# Shaping a minibinder for a JAB domain-containing protein

The target is a JAB domain-containing protein: QDKEREYFGAMFLTTQNQLIKFEIIHAGSLNSVDVHPRQIAKLALANNANAVILVHNHPSYSDEPSRADIAITARIKQALELISINTLDHLIVAGREVVSLAEQG

The starting minibinder: GLSEAEKRRKRRAFRRFARGKLRRFNLLIIDQFREMPDHEDEPANVERFNALLQREWAKMAVPINAWYAALVALGVYEPGNPLADDAQ

The predicted pose of the binder on its target:
Amino acid sequence: QDKEREYFGAMFLTTQNQLIKFEIIHAGSLNSVDVHPRQIAKLALANNANAVILVHNHPSYSDEPSRADIAITARIKQALELISINTLDHLIVAGREVVSLAEQG
Amino acid sequence: GLSEAEKRRKRRAFRRFARGKLRRFNLLIIDQFREMPDHEDEPANVERFNALLQREWAKMAVPINAWYAALVALGVYEPGNPLADDAQ
Repeated sequence: QDKEREYFGAMFLTTQNQLIKFEIIHAGSLNSVDVHPRQIAKLALANNANAVILVHNHPSYSDEPSRADIAITARIKQALELISINTLDHLIVAGREVVSLAEQG
Repeated sequence: GLSEAEKRRKRRAFRRFARGKLRRFNLLIIDQFREMPDHEDEPANVERFNALLQREWAKMAVPINAWYAALVALGVYEPGNPLADDAQ
């Protein structure tokens, strides 16, 4: 039985916002304990990234960001700030919609 | 030099331009994420997705970066990241 999978990934960018690489961090059922800022930081440093954009799809969810999405974004942003990596956005893909957490006030 | 009103107009024009580019890129990402296979078992699909993202991202980022650099030279913005939310 084919089901859409949940993905959490990151776009790693240079200081000039050139895309270095998009990496999938987790695929499959997702909760906040499955995405660790340490993993994202390790990949960002390996790619020599200066900025990241987080990307996450909600195949079964509404297009509104969950409280868990907001919390994990904040945790990742705080962790990456300590090593001078800017988290520019978190894009949530829900069905036919993309929600940008940076665009929500 | 430019008046504060002129700077505000240029910032508004830039923000509109940058947001339009980002929105078009986001729509592309929607289509690609919906069509993404179980890529952990298919490395060629991951490479194809990355190449597409890099190409489409460059189409968006190059003109944004060029315009932002010109605005920094005019004193409209301080040097920074044109895609950061607080730059808008």

Every structure and binding outcome here comes from prediction, not measurement.

## Helix 1 and the loops

Problem 1. Report the expected binding outcome of the binder edits R34H, D38Q, E40V and L83T relative to the starting design.

Solution. Binding is predicted to be impaired, so the start remains the current lead. In the binder's loops, Asp38 forms a salt bridge with target Arg5, Glu40 grazes that arginine, and Leu83 rests against target Asn17. Arg34, in helix 1, makes only light contact. Removing the acids near Arg5 may hurt, but the variant cannot be placed reliably and no edit is isolated.

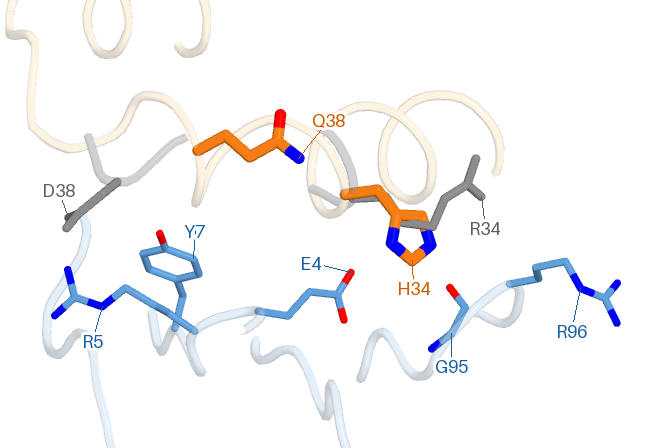
R34H and D38Q, laid onto the earlier pose near target Glu4, Arg5 and Gly95, with old side chains gray, new ones orange and target residues blue. Only one of the repeated predictions is pictured each time, with dashes for its possible hydrogen bonds; the description keeps to bonds found in a majority of the models.

Problem 2. What would you expect R23K to do to the strength of binding, if anything?

Solution. It is predicted to strengthen it greatly, and this variant becomes the current lead. In helix 1, Arg23 has no steady partner, whereas Lys23 lies against target Val98 and forms a salt bridge with target Glu103. Binder Asp31 also gains a salt bridge with target Arg96. Since the charge is unchanged, lysine's shorter, slimmer shape probably fits better.

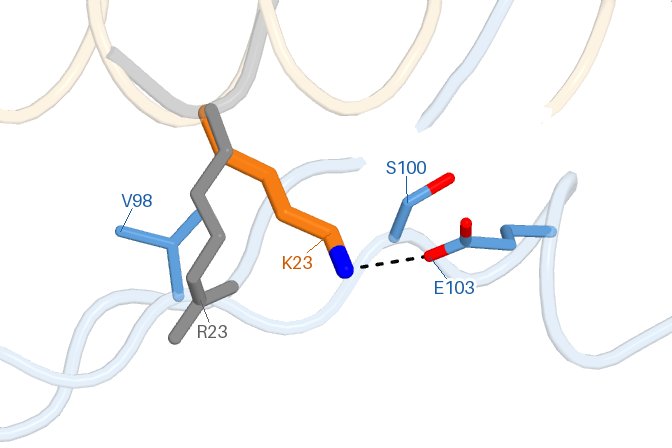
R23K near target Val98 and Glu103, with the old binder laid onto the new pose.

Problem 3. Is the N81D variant predicted to hold onto the target as well as the current lead?

Solution. No, it is predicted to hold on far less well, and the edit is dropped. The binder's loop residue Asn81 hydrogen-bonds to target Asn17 and touches target Leu88. Aspartate is similar in size but has no side-chain hydrogen-bond donor, and its charge may be costly beside a leucine. No dependable pose is available to check this.

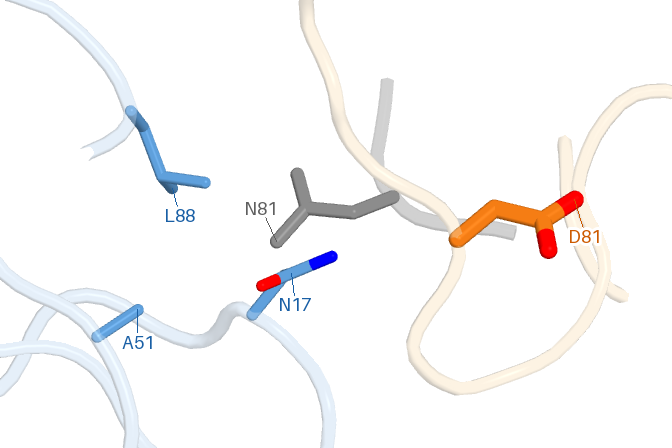
N81D beside target Asn17, Ala51 and Leu88.

## The two helices and the tail

Problem 4. Assume Q54F, W57N, L83S and A84T are introduced. Is binding predicted to drop?

Solution. Yes, it is predicted to drop sharply, so the lead stands. In helix 2, Trp57 covers target Met11, Leu13, Gln18 and Leu19 and hydrogen-bonds to the backbone of target Asn17. Binder Gln54 bonds to the backbone of target Ile20, while Leu83 and Ala84 in the tail lie by target Leu88. Losing the broad tryptophan ring is a plausible cause, though the edits come together and the variant's placement is uncertain.

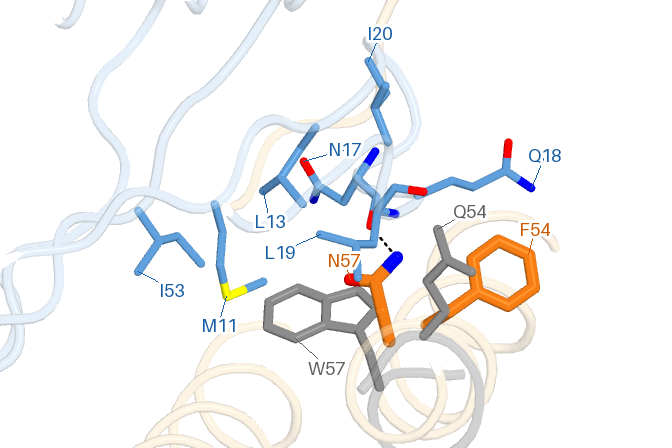
W57N and Q54F near target Met11, Leu13, Leu19 and Ile20.

Problem 5. Report the expected binding outcome of N26A relative to the current lead.

Solution. Predicted binding is much improved, and the edit is carried forward. Asn26, in helix 1, holds a polar amide against target Val55 and Leu91. Ala26 keeps the Leu91 contact, and binder Ile30 now reaches Val55. Binder Arg19 and Arg34 gain hydrogen bonds to the target backbone at Leu88 and Gly95, respectively. A methyl group probably spares the cost of burying an amide and lets the helix settle.

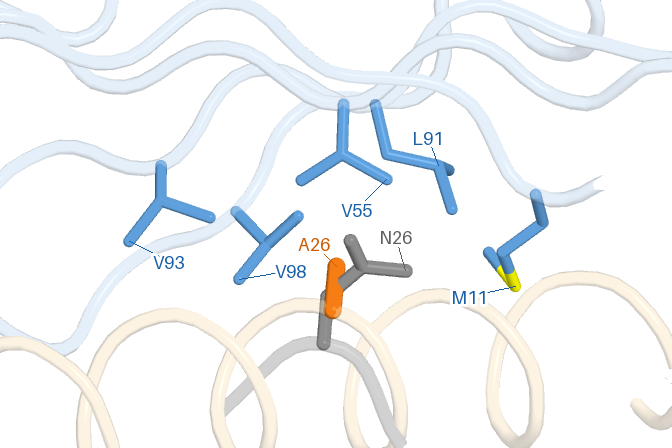
N26A facing target Val55, Leu91 and Val98.

Problem 6. What effect, if any, would you expect F33L to have on binding?

Solution. Essentially none is predicted, and the lead is unchanged. In helix 1, Phe33 meets target Tyr7, Phe22 and Ile24, while Leu33 keeps Tyr7 and Ile24. Binder Glu40 and Arg19 lose contacts too, yet an aliphatic side chain appears adequate here.

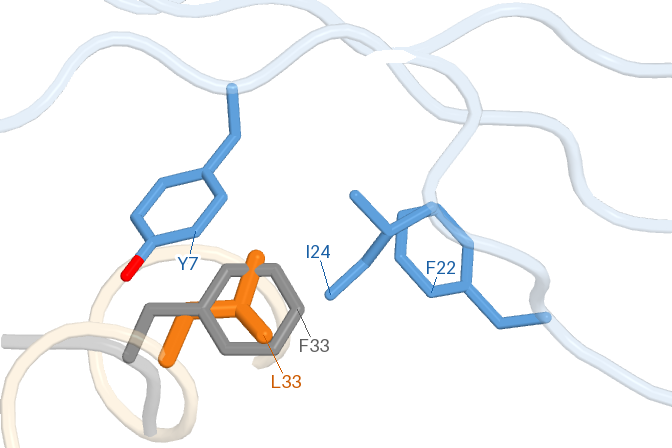
F33L among target Tyr7, Phe22 and Ile24.

Problem 7. Is the variant with R15A, L22H, R34Y and D85L expected to hold on as well as before?

Solution. No, its predicted hold is far weaker, and it is set aside. In helix 1, Leu22 nestles against target Ile53 and Leu91, and Arg34 pairs with target Glu4 and bonds to the Gly95 backbone, despite the like charge of target Arg96 nearby. Binder Asp85 and, faintly, Arg15 touch target Ala102. A polar histidine on a hydrophobic patch could be responsible, as could the loss of Arg34, but the variant has no reliable pose.

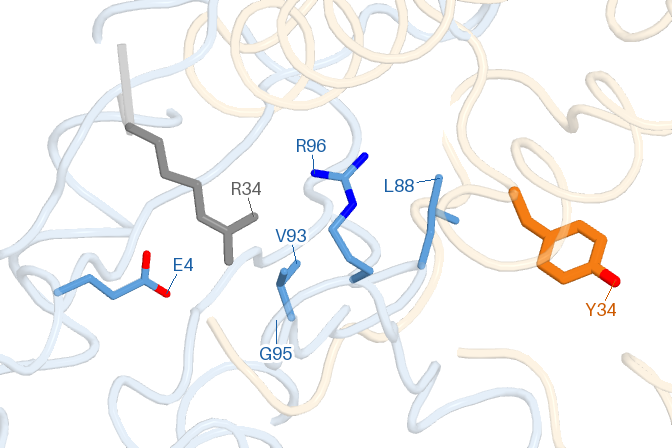
R34Y laid onto the earlier pose near target Glu4, Gly95 and Arg96.

Problem 8. Assume Q54R is introduced. Is binding predicted to drop?

Solution. No, it is predicted to stay level, and the lead keeps Gln54. Both side chains reach from helix 2 to lie along target Leu19 and hydrogen-bond to the backbone of target Ile20. A long side chain ending in a donor seems sufficient.

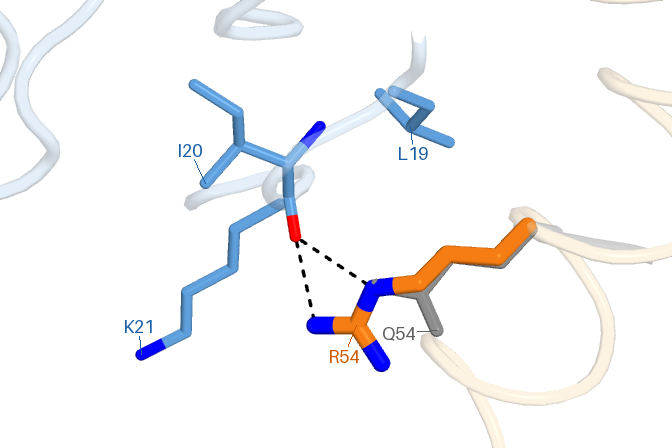
Q54R beside target Leu19, Ile20 and Lys21.

Problem 9. Report the expected binding outcome of N81H relative to the current lead.

Solution. Predicted binding is comparable, so Asn81 stays in the tail. His81 trades the hydrogen bond with target Asn17 for one to the backbone of target Thr14, and touches target Thr15, Asn17 and Leu88. Set beside step 3, this suggests that the site accepts a neutral donor but resists a negative charge.

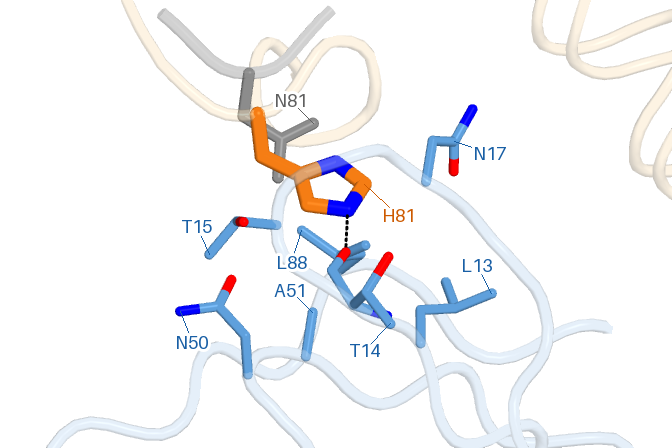
N81H near target Thr14, Thr15, Asn17 and Leu88.

Problem 10. What would you expect F33L, R34Q, P37G and A61M to do to binding, if anything?

Solution. They are predicted to strengthen it, and all four join the current lead. Leu33 keeps the packing of Phe33, and the backbones of Leu33 and the loop's Gly37 now hydrogen-bond to target Tyr7, which Pro37 only brushes. Gln34 gives up arginine's salt bridge and its bond to target Gly95, but escapes the like charge of target Arg96, lies against target Glu4 and Arg5, and bonds to the Arg5 backbone. In helix 2, Met61 just reaches target Asn17. The end of helix 1 may seat better, though no single edit can take the credit.

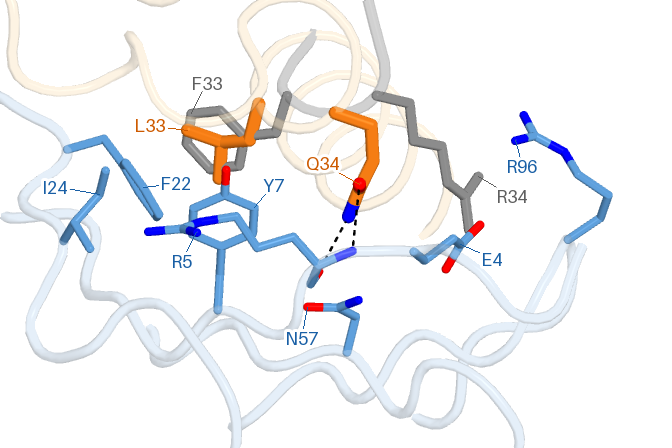
R34Q and F33L near target Glu4, Arg5, Tyr7 and Phe22.

Problem 11. With I29Y, D31A, D38Q and N50K, is the binder predicted to hold on as well as before?

Solution. No, it is predicted to hold on less well, and the lead stays. In helix 1, Ile29 touches target Met11 and Phe22, whereas Tyr29 leaves Met11 for target Gly9, Val55 and the Glu23 backbone. Ala31 loses the salt bridge to target Arg96, Gln38 loses a faint contact with target Arg5, and Lys50, in helix 2, loses the hydrogen bond to the backbone of target Phe22. Together these losses seem to outweigh tyrosine's new contacts.

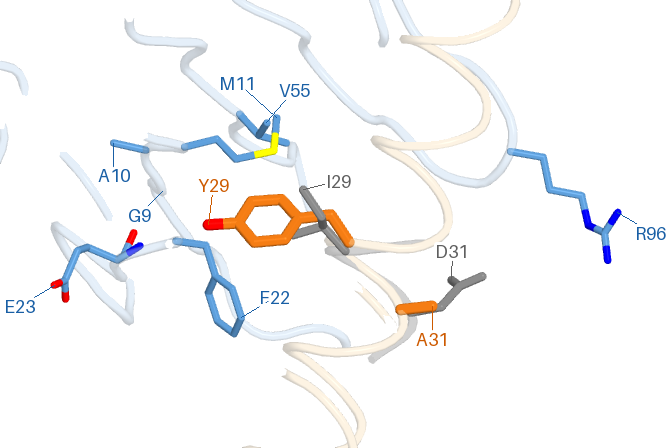
I29Y and D31A near target Met11, Phe22, Glu23 and Arg96.

Problem 12. Assume L22W is introduced. Is binding predicted to drop?

Solution. Yes, a drop is predicted, and Leu22 is retained. Trp22 still meets target Leu91 and adds a hydrogen bond to target Asp89, but no longer touches target Ile53. Leucine probably fits this hydrophobic patch better than the bulky ring does.

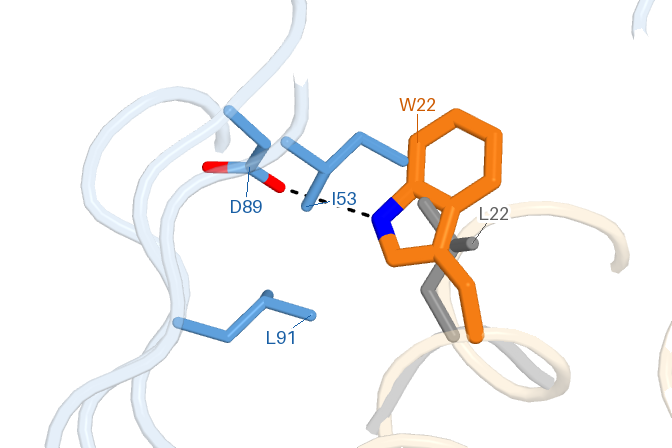
L22W beside target Ile53, Asp89 and Leu91.

Problem 13. Report the expected binding outcome of Q54W, W57L, P82T and L83S relative to the current lead.

Solution. Predicted binding is heavily impaired, and none is kept. In helix 2, Leu57 retains target Met11 and Leu19 but loses Leu13, Gln18 and the bond to the Asn17 backbone. Trp54 lacks glutamine's bond to target Ile20. In the tail, Thr82 bonds to target Asn17 in place of Asn81, while Ser83 loses leucine's packing. As in step 4, positions 54, 57 and 83 change together, so their shares cannot be separated.

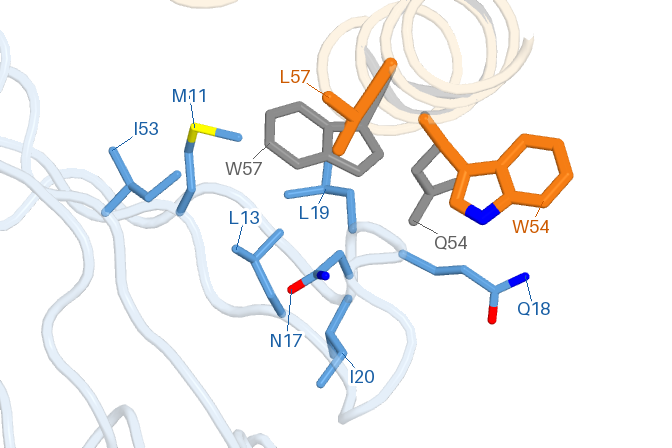
W57L and Q54W near target Met11, Leu13, Asn17, Leu19 and Ile20.

Problem 14. How would you expect K23V, Q34N, L53V and L83V to affect binding, if at all?

Solution. They are predicted to weaken it greatly, so the lead holds. Each binder side chain gets shorter. Val23 still touches target Val98 but cannot pair with Glu103, Val53 in helix 2 shifts from target Phe22 to Leu19, and Val83 has no steady contact. Asn34 keeps the bond to the backbone of target Arg5. Step 2 makes the lost salt bridge a reasonable suspect, although lost packing may also contribute.

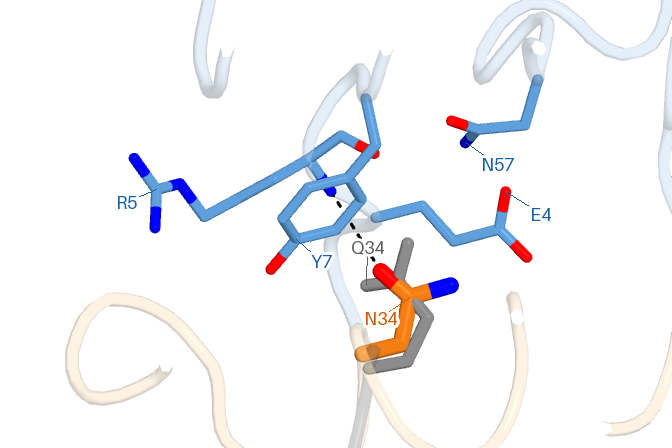
Q34N near target Glu4, Arg5 and Tyr7.

## Around target Glu4, Arg5 and Tyr7

Problem 15. Is the Q34H variant expected to hold onto the target as well as before?

Solution. Yes, its predicted hold is about the same, and Gln34 stays. Like glutamine, His34 lies against target Glu4 and Arg5 and bonds to the Arg5 backbone. It also touches target Tyr7, while binder Leu33 loses its backbone bond to that residue. These changes may offset each other.

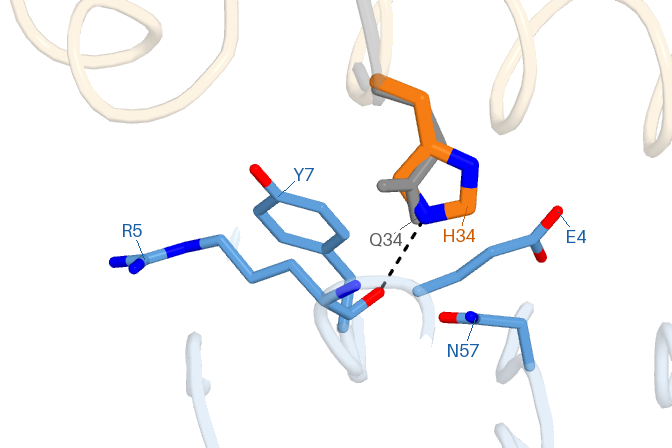
Q34H near target Glu4, Arg5 and Tyr7.

Problem 16. Assume L27R, E40Y, F49Y and Q54R are introduced. Is binding predicted to drop?

Solution. No, it is predicted to stay level, and the lead is unchanged. In helix 1, Arg27 exchanges packing against target Arg96 and Val98 for a bond to the Gly95 backbone. Tyr40 loses glutamate's salt bridge to target Arg5 but spreads across target Arg5, Tyr7, Ile24 and Ala27, and binder Asp38 takes over the bridge. In helix 2, Tyr49 loosens contact with target Phe22, while Arg54 behaves as in step 8. Gains and losses appear to balance.

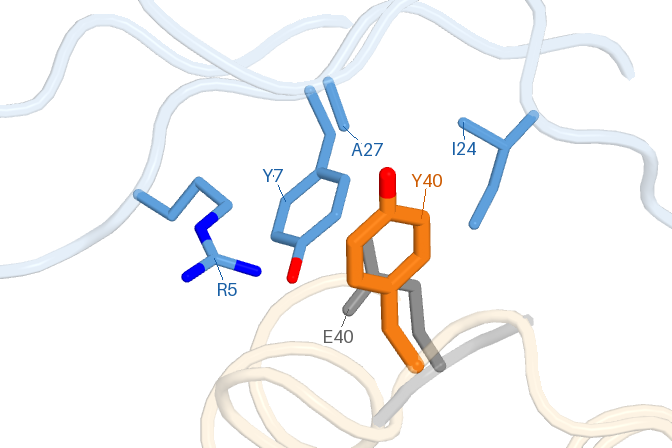
E40Y among target Arg5, Tyr7, Ile24 and Ala27.

Problem 17. Report the expected binding outcome of Q34S relative to the current lead.

Solution. Predicted binding is comparable, and the edit is not carried forward. Ser34 replaces glutamine's packing and its bond to the backbone of target Arg5 with a hydrogen bond to target Glu4. This position seems to accept polar side chains of quite different sizes.

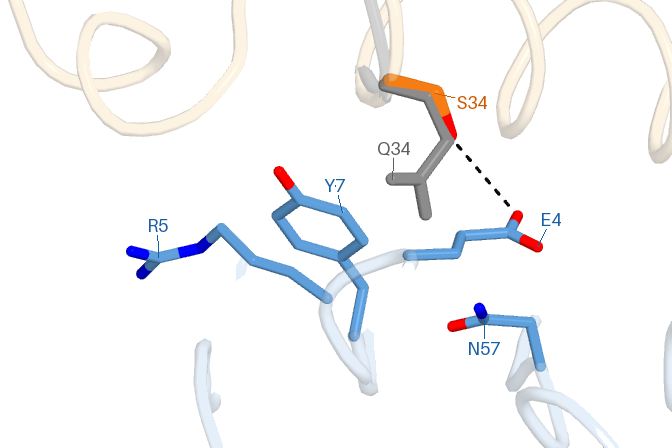
Q34S near target Glu4, Arg5 and Tyr7.

## The whole interface

The best design comes from step 10 and carries R23K, N26A, F33L, R34Q, P37G and A61M. It is predicted to bind far better than the start, with a confidently modelled interface.

Its sequence: GLSEAEKRRKRRAFRRFARGKLKRFALLIIDQLQEMGDHEDEPANVERFNALLQREWAKMMVPINAWYAALVALGVYEPGNPLADDAQ

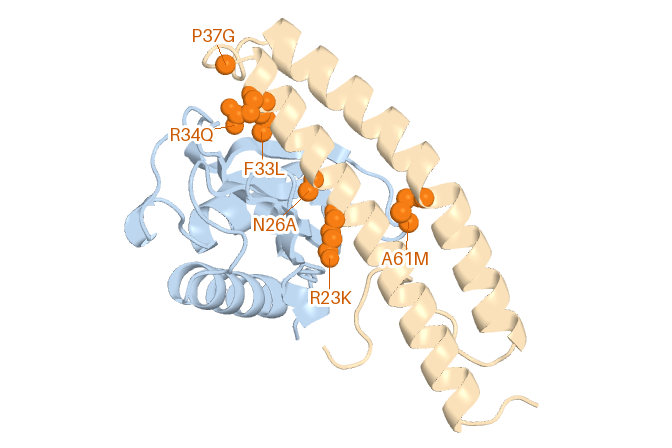
The final complex, with the target pale blue, the binder pale orange and side chains that differ from the start as orange spheres.

The predictions favor a hydrophobic face on helix 1, with leucine at 22 against target Ile53 and Leu91, a small nonpolar residue at 26, and lysine at 23 reaching target Glu103. Lys23 and Ala26 have the clearest support, since each is tested alone. Binder Phe25, Ile29 and Ile30 extend this face, and either leucine or phenylalanine serves at 33. Glutamine, histidine and serine all suit 34, alongside Gly37.

On helix 2, the modelled interface rests on Trp57 over target Met11, Leu13 and Leu19, on Phe49 and Leu53 against target Phe22, and on side chains at 50 and 54 that hydrogen-bond to the target backbone. In the tail, the predictions favor a neutral donor at 81 and leucine at 83.

They disfavor tryptophan at binder position 22, arginine at 23, asparagine at 26 and aspartate at 81. Shrinking Trp57 or Leu83, or removing the salt bridges of Lys23 and Asp31, also looks risky, although that evidence comes from combined edits.